# Mutating a minibinder against a DUF177 protein

The target is a DUF177 domain-containing protein from Thermodesulfobium.

Target sequence: MRVDVSQILDDVGSSIRIKTQEAAQFDEPSLEFCSPIDFDLTLTNVGKAILVQGKIKGTLVMECAICLNKFKQKIEFELNDEFVKGKPNEDQFAIHGKEIDLSELLRQEFLLWFPMKPVCVLCREDIKEVNISGSTKKASF

Starting binder: MDEFYLRRVEAYKLKVLRKLRRAGLGGSEKWKKVERLFNIYRVLLKKYPSERVFERFIEALEKALEQ

The two are predicted to dock like this:
Amino acid sequence: MRVDVSQILDDVGSSIRIKTQEAAQFDEPSLEFCSPIDFDLTLTNVGKAILVQGKIKGTLVMECAICLNKFKQKIEFELNDEFVKGKPNEDQFAIHGKEIDLSELLRQEFLLWFPMKPVCVLCREDIKEVNISGSTKKASF
Amino acid sequence: MDEFYLRRVEAYKLKVLRKLRRAGLGGSEKWKKVERLFNIYRVLLKKYPSERVFERFIEALEKALEQ
């Protein structure tokens, strides 16, 4: 999850594109990946920070909340997050040397986008025949 | 297992605080409301680690951000 930003670190307005696949490099016991994470990111020097923008795709093994069978679920989301050049506050991410470590950001994002109630395809069909006014919540802020 | 909801609440809190800081609202009333809500729901989710309690945290957080 480490990205070399030495090319852009001293050149405000410059950017690099990272399109790659890497295994998850963070310790989160609730997140079971069944494939490498897909990264399609643009990193831009915006002066006091490196801005990370783009798409992340991961496929996880989850346990169905209804039938308890394991199933595969894709999670996709966009990043729009800053890594500051100086001392970070508690909520912020920082650049370390000439690298950005995306590991903690990704851990937080996958936890945020993890479904509240994982339901496999088969049980999803059964839910359609029952009251659908149920409380599926989308992530929003 | 019990700490899964706690780690999710922490991720949500940090995401919101980062958005507030980028909007110039660090240390604001909204910022303080978010911190208070996190502290309340952290305690509740330790006692009642349920989807329903977590949903209530998300709802309260969204309401606090509206005004």

Every structure and binding outcome here is computed, not measured.

## Variant 1

In the starting design, the first incumbent, binder Arg8 hydrogen-bonds to the backbone of target Leu111 and Phe114, and Tyr12 to that of target Leu112. Binder Phe57 has no steady contact. How does Arg8Met + Tyr12Arg + Phe57His look for binding?

Prediction: Unremarkable, with binding about unchanged, so the incumbent stays. Binder Met8 and Tyr5 gain packing against target Met116, perhaps offsetting the loss of those hydrogen bonds and of contacts with target Phe141.

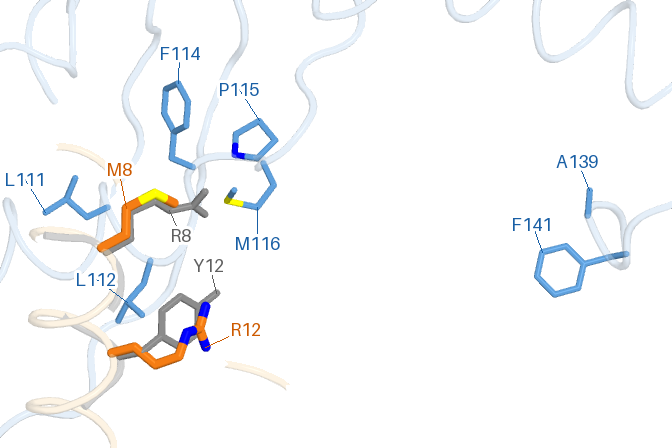
Arg8Met + Tyr12Arg near target Leu111, Leu112, Phe114 and Met116, with old side chains gray, new ones orange and target residues blue. The close-ups each come from a single predicted structure, whose polar contacts are dashed; the text follows the consensus of the predictions, so the two can differ.

## Variant 2

Binder Phe4 rests against target Ser30, Leu111 and Phe114, Trp31 grazes target Asp91, and binder Glu59 has no steady partner. Does Phe4Tyr + Trp31Leu + Glu59Asn affect binding?

Prediction: It seems to: binding weakens sharply. No reliable complex emerges. Tyrosine's hydroxyl may suit the largely nonpolar patch poorly.

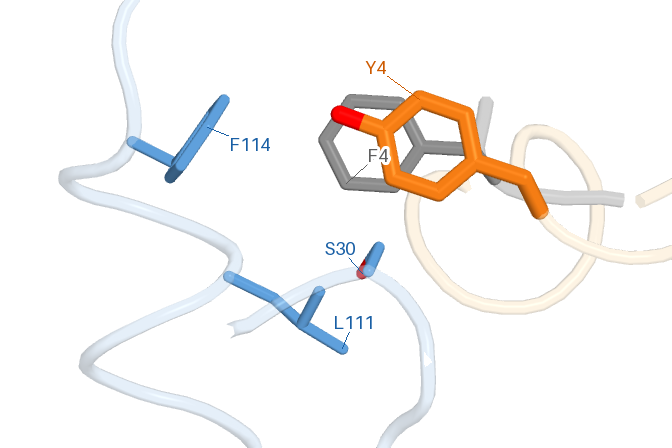
Phe4Tyr beside target Ser30, Leu111 and Phe114.

## Variant 3

Binder Ala11 touches target Gln108, Arg18 hydrogen-bonds to target Gln108 and the Asp91 backbone, and Arg22 pairs with target Glu82. With Ala11Leu + Arg18Lys + Arg22Gln, would the binder hold on more firmly?

Prediction: No, far less firmly. Its placement becomes uncertain. Lysine keeps the charge but may not reproduce arginine's hydrogen bonds, and glutamine cannot form a salt bridge.

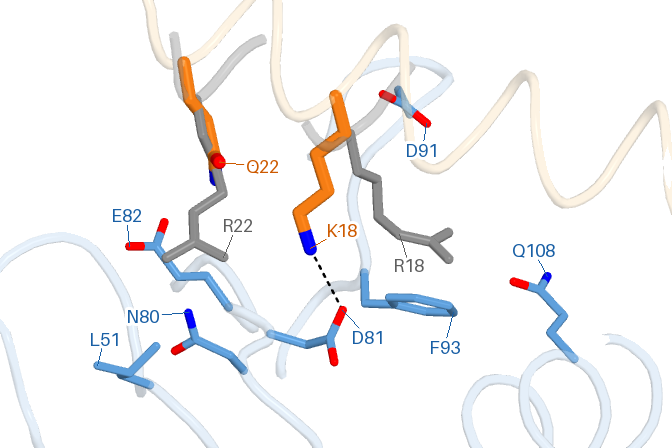
Arg18Lys + Arg22Gln near target Glu82, Asp91 and Gln108.

## Variant 4

Binder Arg7 forms a salt bridge with target Glu28, while Arg8 and Tyr12 hydrogen-bond to the target backbone. Would Arg7Tyr + Arg8Met + Tyr12His make binding worse or better?

Prediction: Much worse, with no dependable pose. Variant 1 tolerates changes at positions 8 and 12, so suspicion falls on losing Arg7, though histidine may contribute.

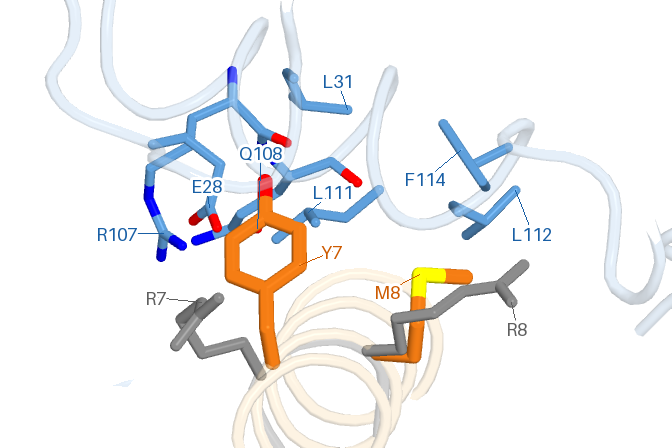
Arg7Tyr + Arg8Met, overlaid on the incumbent's pose, near target Glu28, Leu111 and Phe114.

## Variant 5

Binder Arg8 contacts target Leu111 and Phe114, whereas binder Ile40 and Arg42 lack steady contacts. Is binding increased, decreased or unchanged by Arg8Met + Ile40Glu + Arg42Lys?

Prediction: Increased, and this becomes the incumbent. Met8 meets target Lys137 and binder Tyr5 meets target Met116, although binder Tyr12 loses its hydrogen bond. The new packing may help, but Arg8Met also occurs in neutral variant 1 and cannot take sole credit.

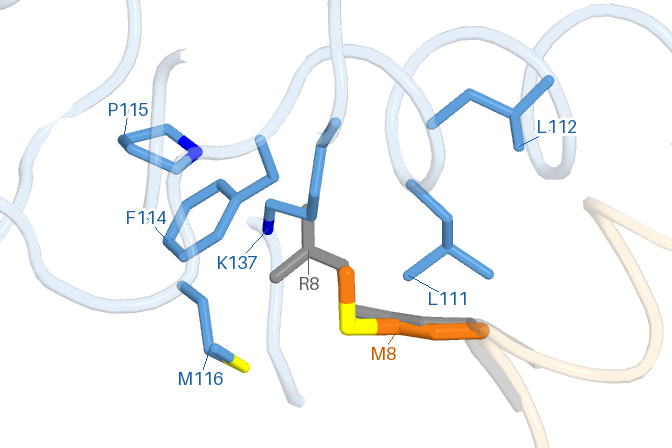
Arg8Met near target Leu111, Phe114, Met116 and Lys137.

## Variant 6

Binder Arg7 pairs with target Glu28, Tyr12 lies against target Leu112, Lys137 and Phe141, and Arg18 bonds to target Asp91 and Gln108. How does Arg7Tyr + Tyr12Gln + Arg18His rate?

Prediction: Very harmful, most likely. The binder finds no convincing position, plausibly because two arginines are removed from acidic surroundings.

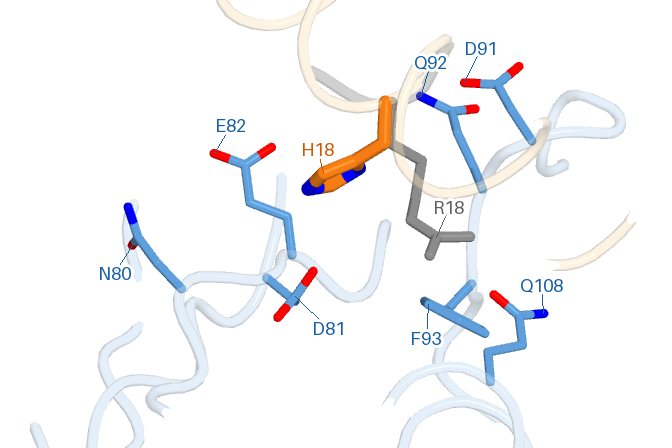
Arg18His, overlaid on the incumbent's pose, near target Asp91, Phe93 and Gln108.

## Variant 7

Binder Arg7 pairs with target Glu28, Ala11 sits against target Gln108 and Leu112, and Lys15 bridges target Asp81 and Glu109. How does Arg7Met + Ala11Pro + Lys15Glu look?

Prediction: Very poor; binding deteriorates greatly and the interface is unresolved. Proline probably disrupts the binder's first helix, and glutamate would face like charges.

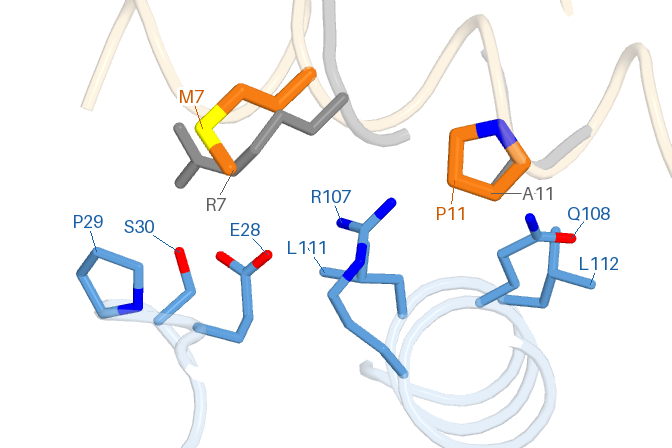
Arg7Met + Ala11Pro, overlaid on the incumbent's pose, near target Glu28, Gln108 and Leu112.

## Variant 8

Binder Glu10 lies near like-charged target Glu90, Leu14 touches target Glu90, Asp91 and Gln108, and Glu51 contacts target Met116 and Lys117. Does Glu10Ile + Leu14Val + Glu51Pro affect binding?

Prediction: It seems to: binding is much weaker, with no trustworthy arrangement. Any relief of repulsion may be outweighed by valine's shorter reach, or by proline straining the third helix and removing a salt bridge.

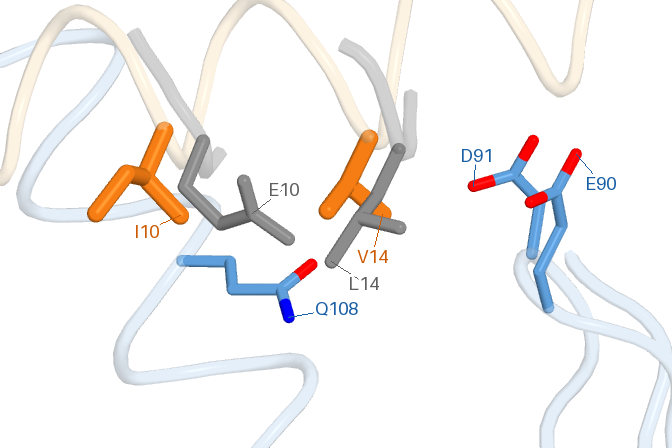
Glu10Ile + Leu14Val beside target Glu90, Asp91 and Gln108.

## Variant 9

Binder Arg7 and Arg22 pair with target Glu28 and Glu82 respectively, and binder Lys19 bonds to the backbone of target Phe141. Would Arg7Glu + Lys19Arg + Arg22Phe give a firmer hold?

Prediction: No, a far looser one, without a settled pose. Losing both salt bridges is a likely cause, with Glu7 also repelling target Glu28.

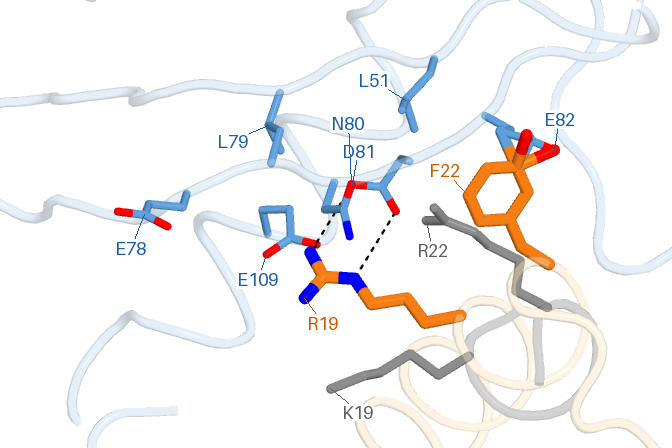
Lys19Arg + Arg22Phe near target Asn80, Asp81 and Glu82.

## Variant 10

Binder Leu14 touches target Glu90, Asp91 and Gln108, while binder Arg21 forms a salt bridge with that aspartate. Would Leu14Phe + Arg21Asn make binding worse or better?

Prediction: Far worse, and the docking is uncertain. Phenylalanine may crowd this target loop, while asparagine lacks arginine's reach and charge.

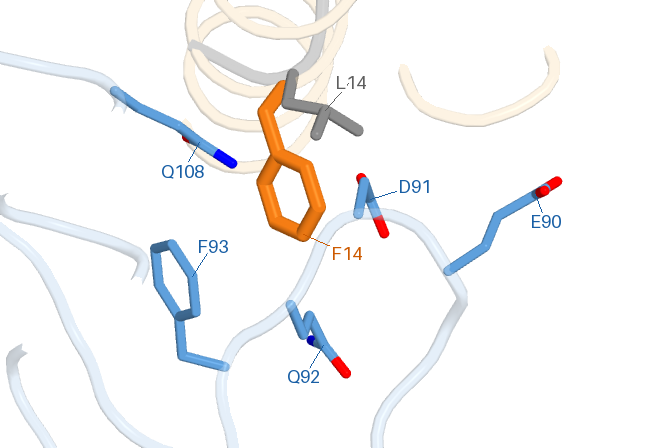
Leu14Phe beside target Glu90, Asp91 and Gln108.

## Variant 11

Binder Glu3 has no steady contact, Phe4 covers target Ser30, Leu111 and Phe114, and Tyr12 meets target Leu112, Lys137 and Phe141. Is binding increased, decreased or unchanged by Glu3Gly + Phe4Leu + Tyr12Arg?

Prediction: Increased, and all three mutations join the incumbent. Leu4 retains only target Ser30, Arg12 retains only target Leu112, and Gly3 gains no partner. These reduced contacts do not explain the improvement.

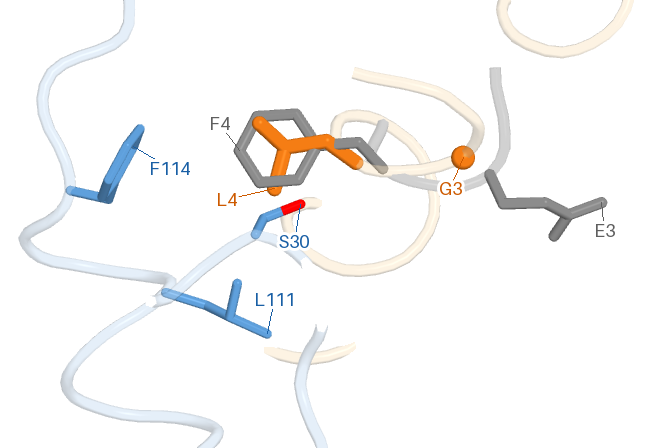
Glu3Gly + Phe4Leu with target Ser30, Leu111 and Phe114.

## Variant 12

Binder Ala11 sits against target Gln108 and Leu112, Leu14 against target Asp91, and Glu51 against target Met116. How does Ala11Leu + Leu14Met + Glu51Leu rate?

Prediction: Strongly harmful, most likely, with no credible complex. As in variant 3, leucine may be too bulky for position 11.

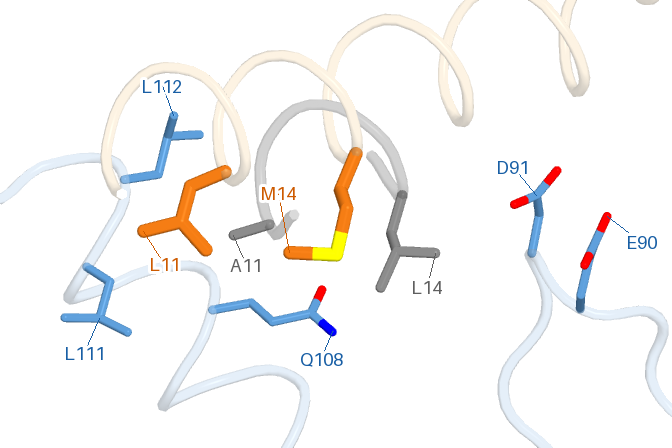
Ala11Leu + Leu14Met near target Asp91, Gln108 and Leu112.

## Variant 13

Binder Arg12 touches target Leu112, and Arg18 engages target Asp91, Phe93 and Gln108. How does Arg12Trp + Arg18Glu look?

Prediction: Poor; binding deteriorates severely, and the binder cannot be placed reliably. Glutamate is probably repelled by target Asp81 and Asp91, though tryptophan's bulk could also matter.

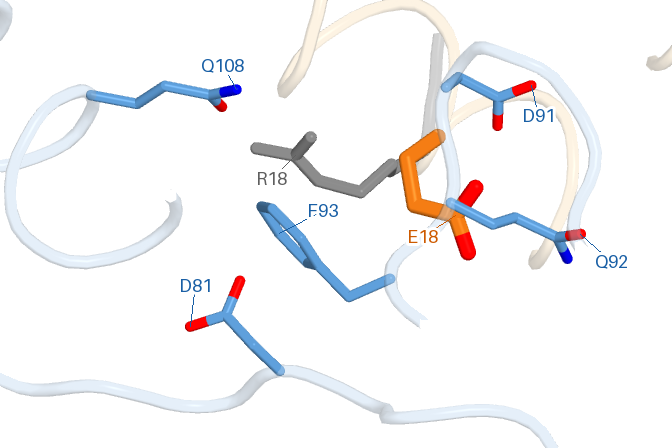
Arg18Glu, overlaid on the incumbent's pose, near target Asp81, Asp91 and Gln108.

## Variant 14

In the binder's second helix, Trp31 just brushes target Asp91, and Phe38 makes no lasting target contact. Does Trp31Phe + Phe38Tyr affect binding?

Prediction: It seems to: binding improves, making this the incumbent. Neither new side chain adds contacts, but binder Arg18 gains a salt bridge with target Asp81, and binder Leu14 reaches target Gln108. The effect may be indirect, through a shift in how the first helix sits.

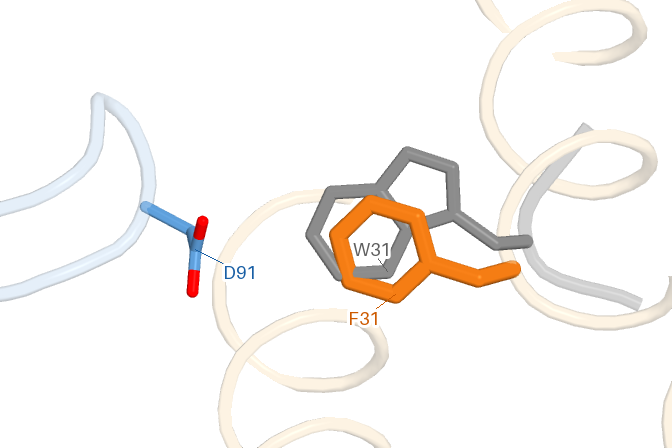
Trp31Phe beside target Asp91.

## Variant 15

Binder Ala11 meets target Gln108 and Leu112, while Arg18 links target Asp81, Asp91 and Gln108. With Ala11Leu + Arg18His, would the binder hold on more firmly?

Prediction: No, much less firmly, and no clear binding mode appears. Shorter, mostly neutral histidine probably cannot maintain that network, and leucine may add crowding.

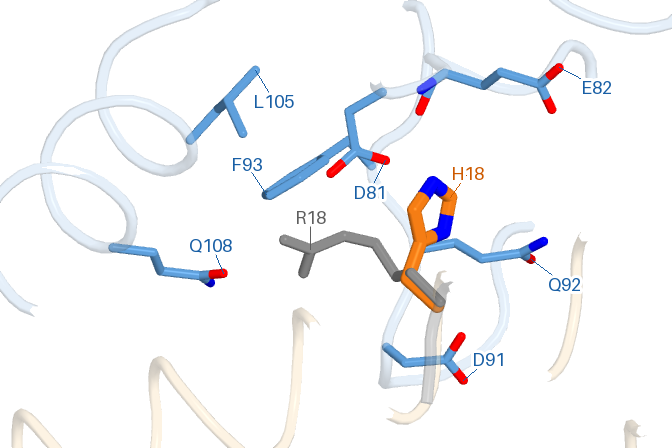
Arg18His, overlaid on the incumbent's pose, near target Asp81, Asp91 and Gln108.

## Variant 16

Binder Leu4 touches target Ser30, Arg18 bonds to target Asp81, Asp91 and Gln108, and Glu51 rests on target Met116. Would Leu4Tyr + Arg18Ser + Glu51Ala make binding worse or better?

Prediction: Much worse, leaving the complex ill-defined. Serine is probably too short to reach arginine's partners, although the other mutations may share the blame.

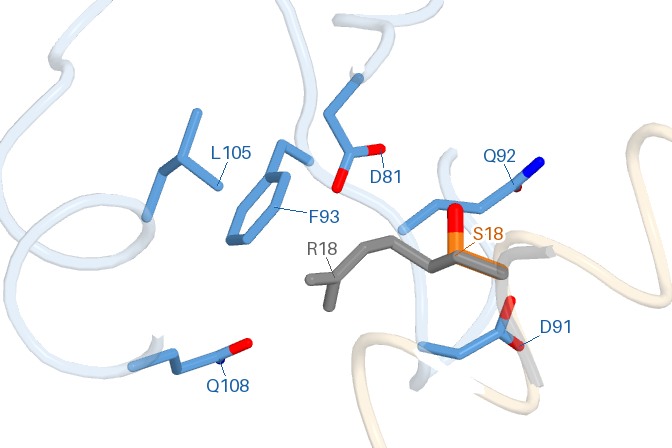
Arg18Ser, overlaid on the incumbent's pose, near target Asp81, Asp91 and Phe93.

## Variant 17

Binder Leu14 contacts target Asp91 and Gln108, Arg22 bonds to target Asn80 and Glu82, and Phe31 skims target Asp91. Is binding increased, decreased or unchanged by Leu14Phe + Arg22Asn + Phe31Trp?

Prediction: Greatly decreased, with no reliable pose. Earlier incumbents accommodate Trp31, so crowding at position 14 or the loss of Arg22's salt bridge seems the likelier cause.

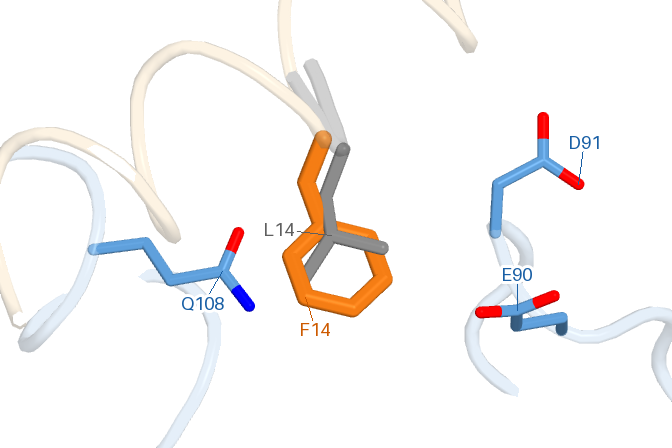
Leu14Phe near target Glu90, Asp91 and Gln108.

## What this target wants

The best design is variant 14, predicted to bind far better than the start. It carries Glu3Gly + Phe4Leu + Arg8Met + Tyr12Arg + Trp31Phe + Phe38Tyr + Ile40Glu + Arg42Lys.

Final binder: MDGLYLRMVEARKLKVLRKLRRAGLGGSEKFKKVERLYNEYKVLLKKYPSERVFERFIEALEKALEQ

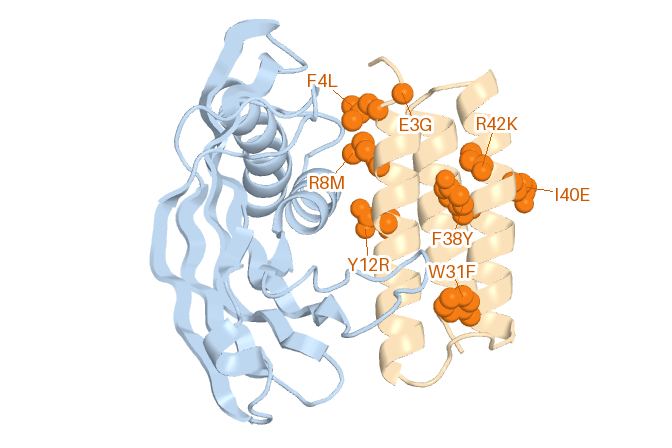
The final complex, with the target pale blue, the binder pale orange and side chains that differ from the start as orange spheres.

Every variant combines mutations, so preferences at single positions are inferences. The predictions favor a first helix that offers long, positive side chains to the target's acids: Arg7 for target Glu28, Lys15 for target Glu109, Arg18 for target Asp81, Arg21 for target Asp91, and Arg22 for target Glu82. Between them, the binder appears to need a small Ala11 against target Gln108 and Leu112, and leucine's shape at position 14.

Binder Tyr5, Met8, Glu51 and Phe54 pack around target Met116. Leu4 and Arg12 are accommodated, and changes behind the interface, such as Trp31Phe + Phe38Tyr, can help.

The predictions argue against neutralizing or reversing those five positive charges, enlarging Ala11, reshaping Leu14, putting proline in a contacting helix and, more tentatively, placing tyrosine at position 4.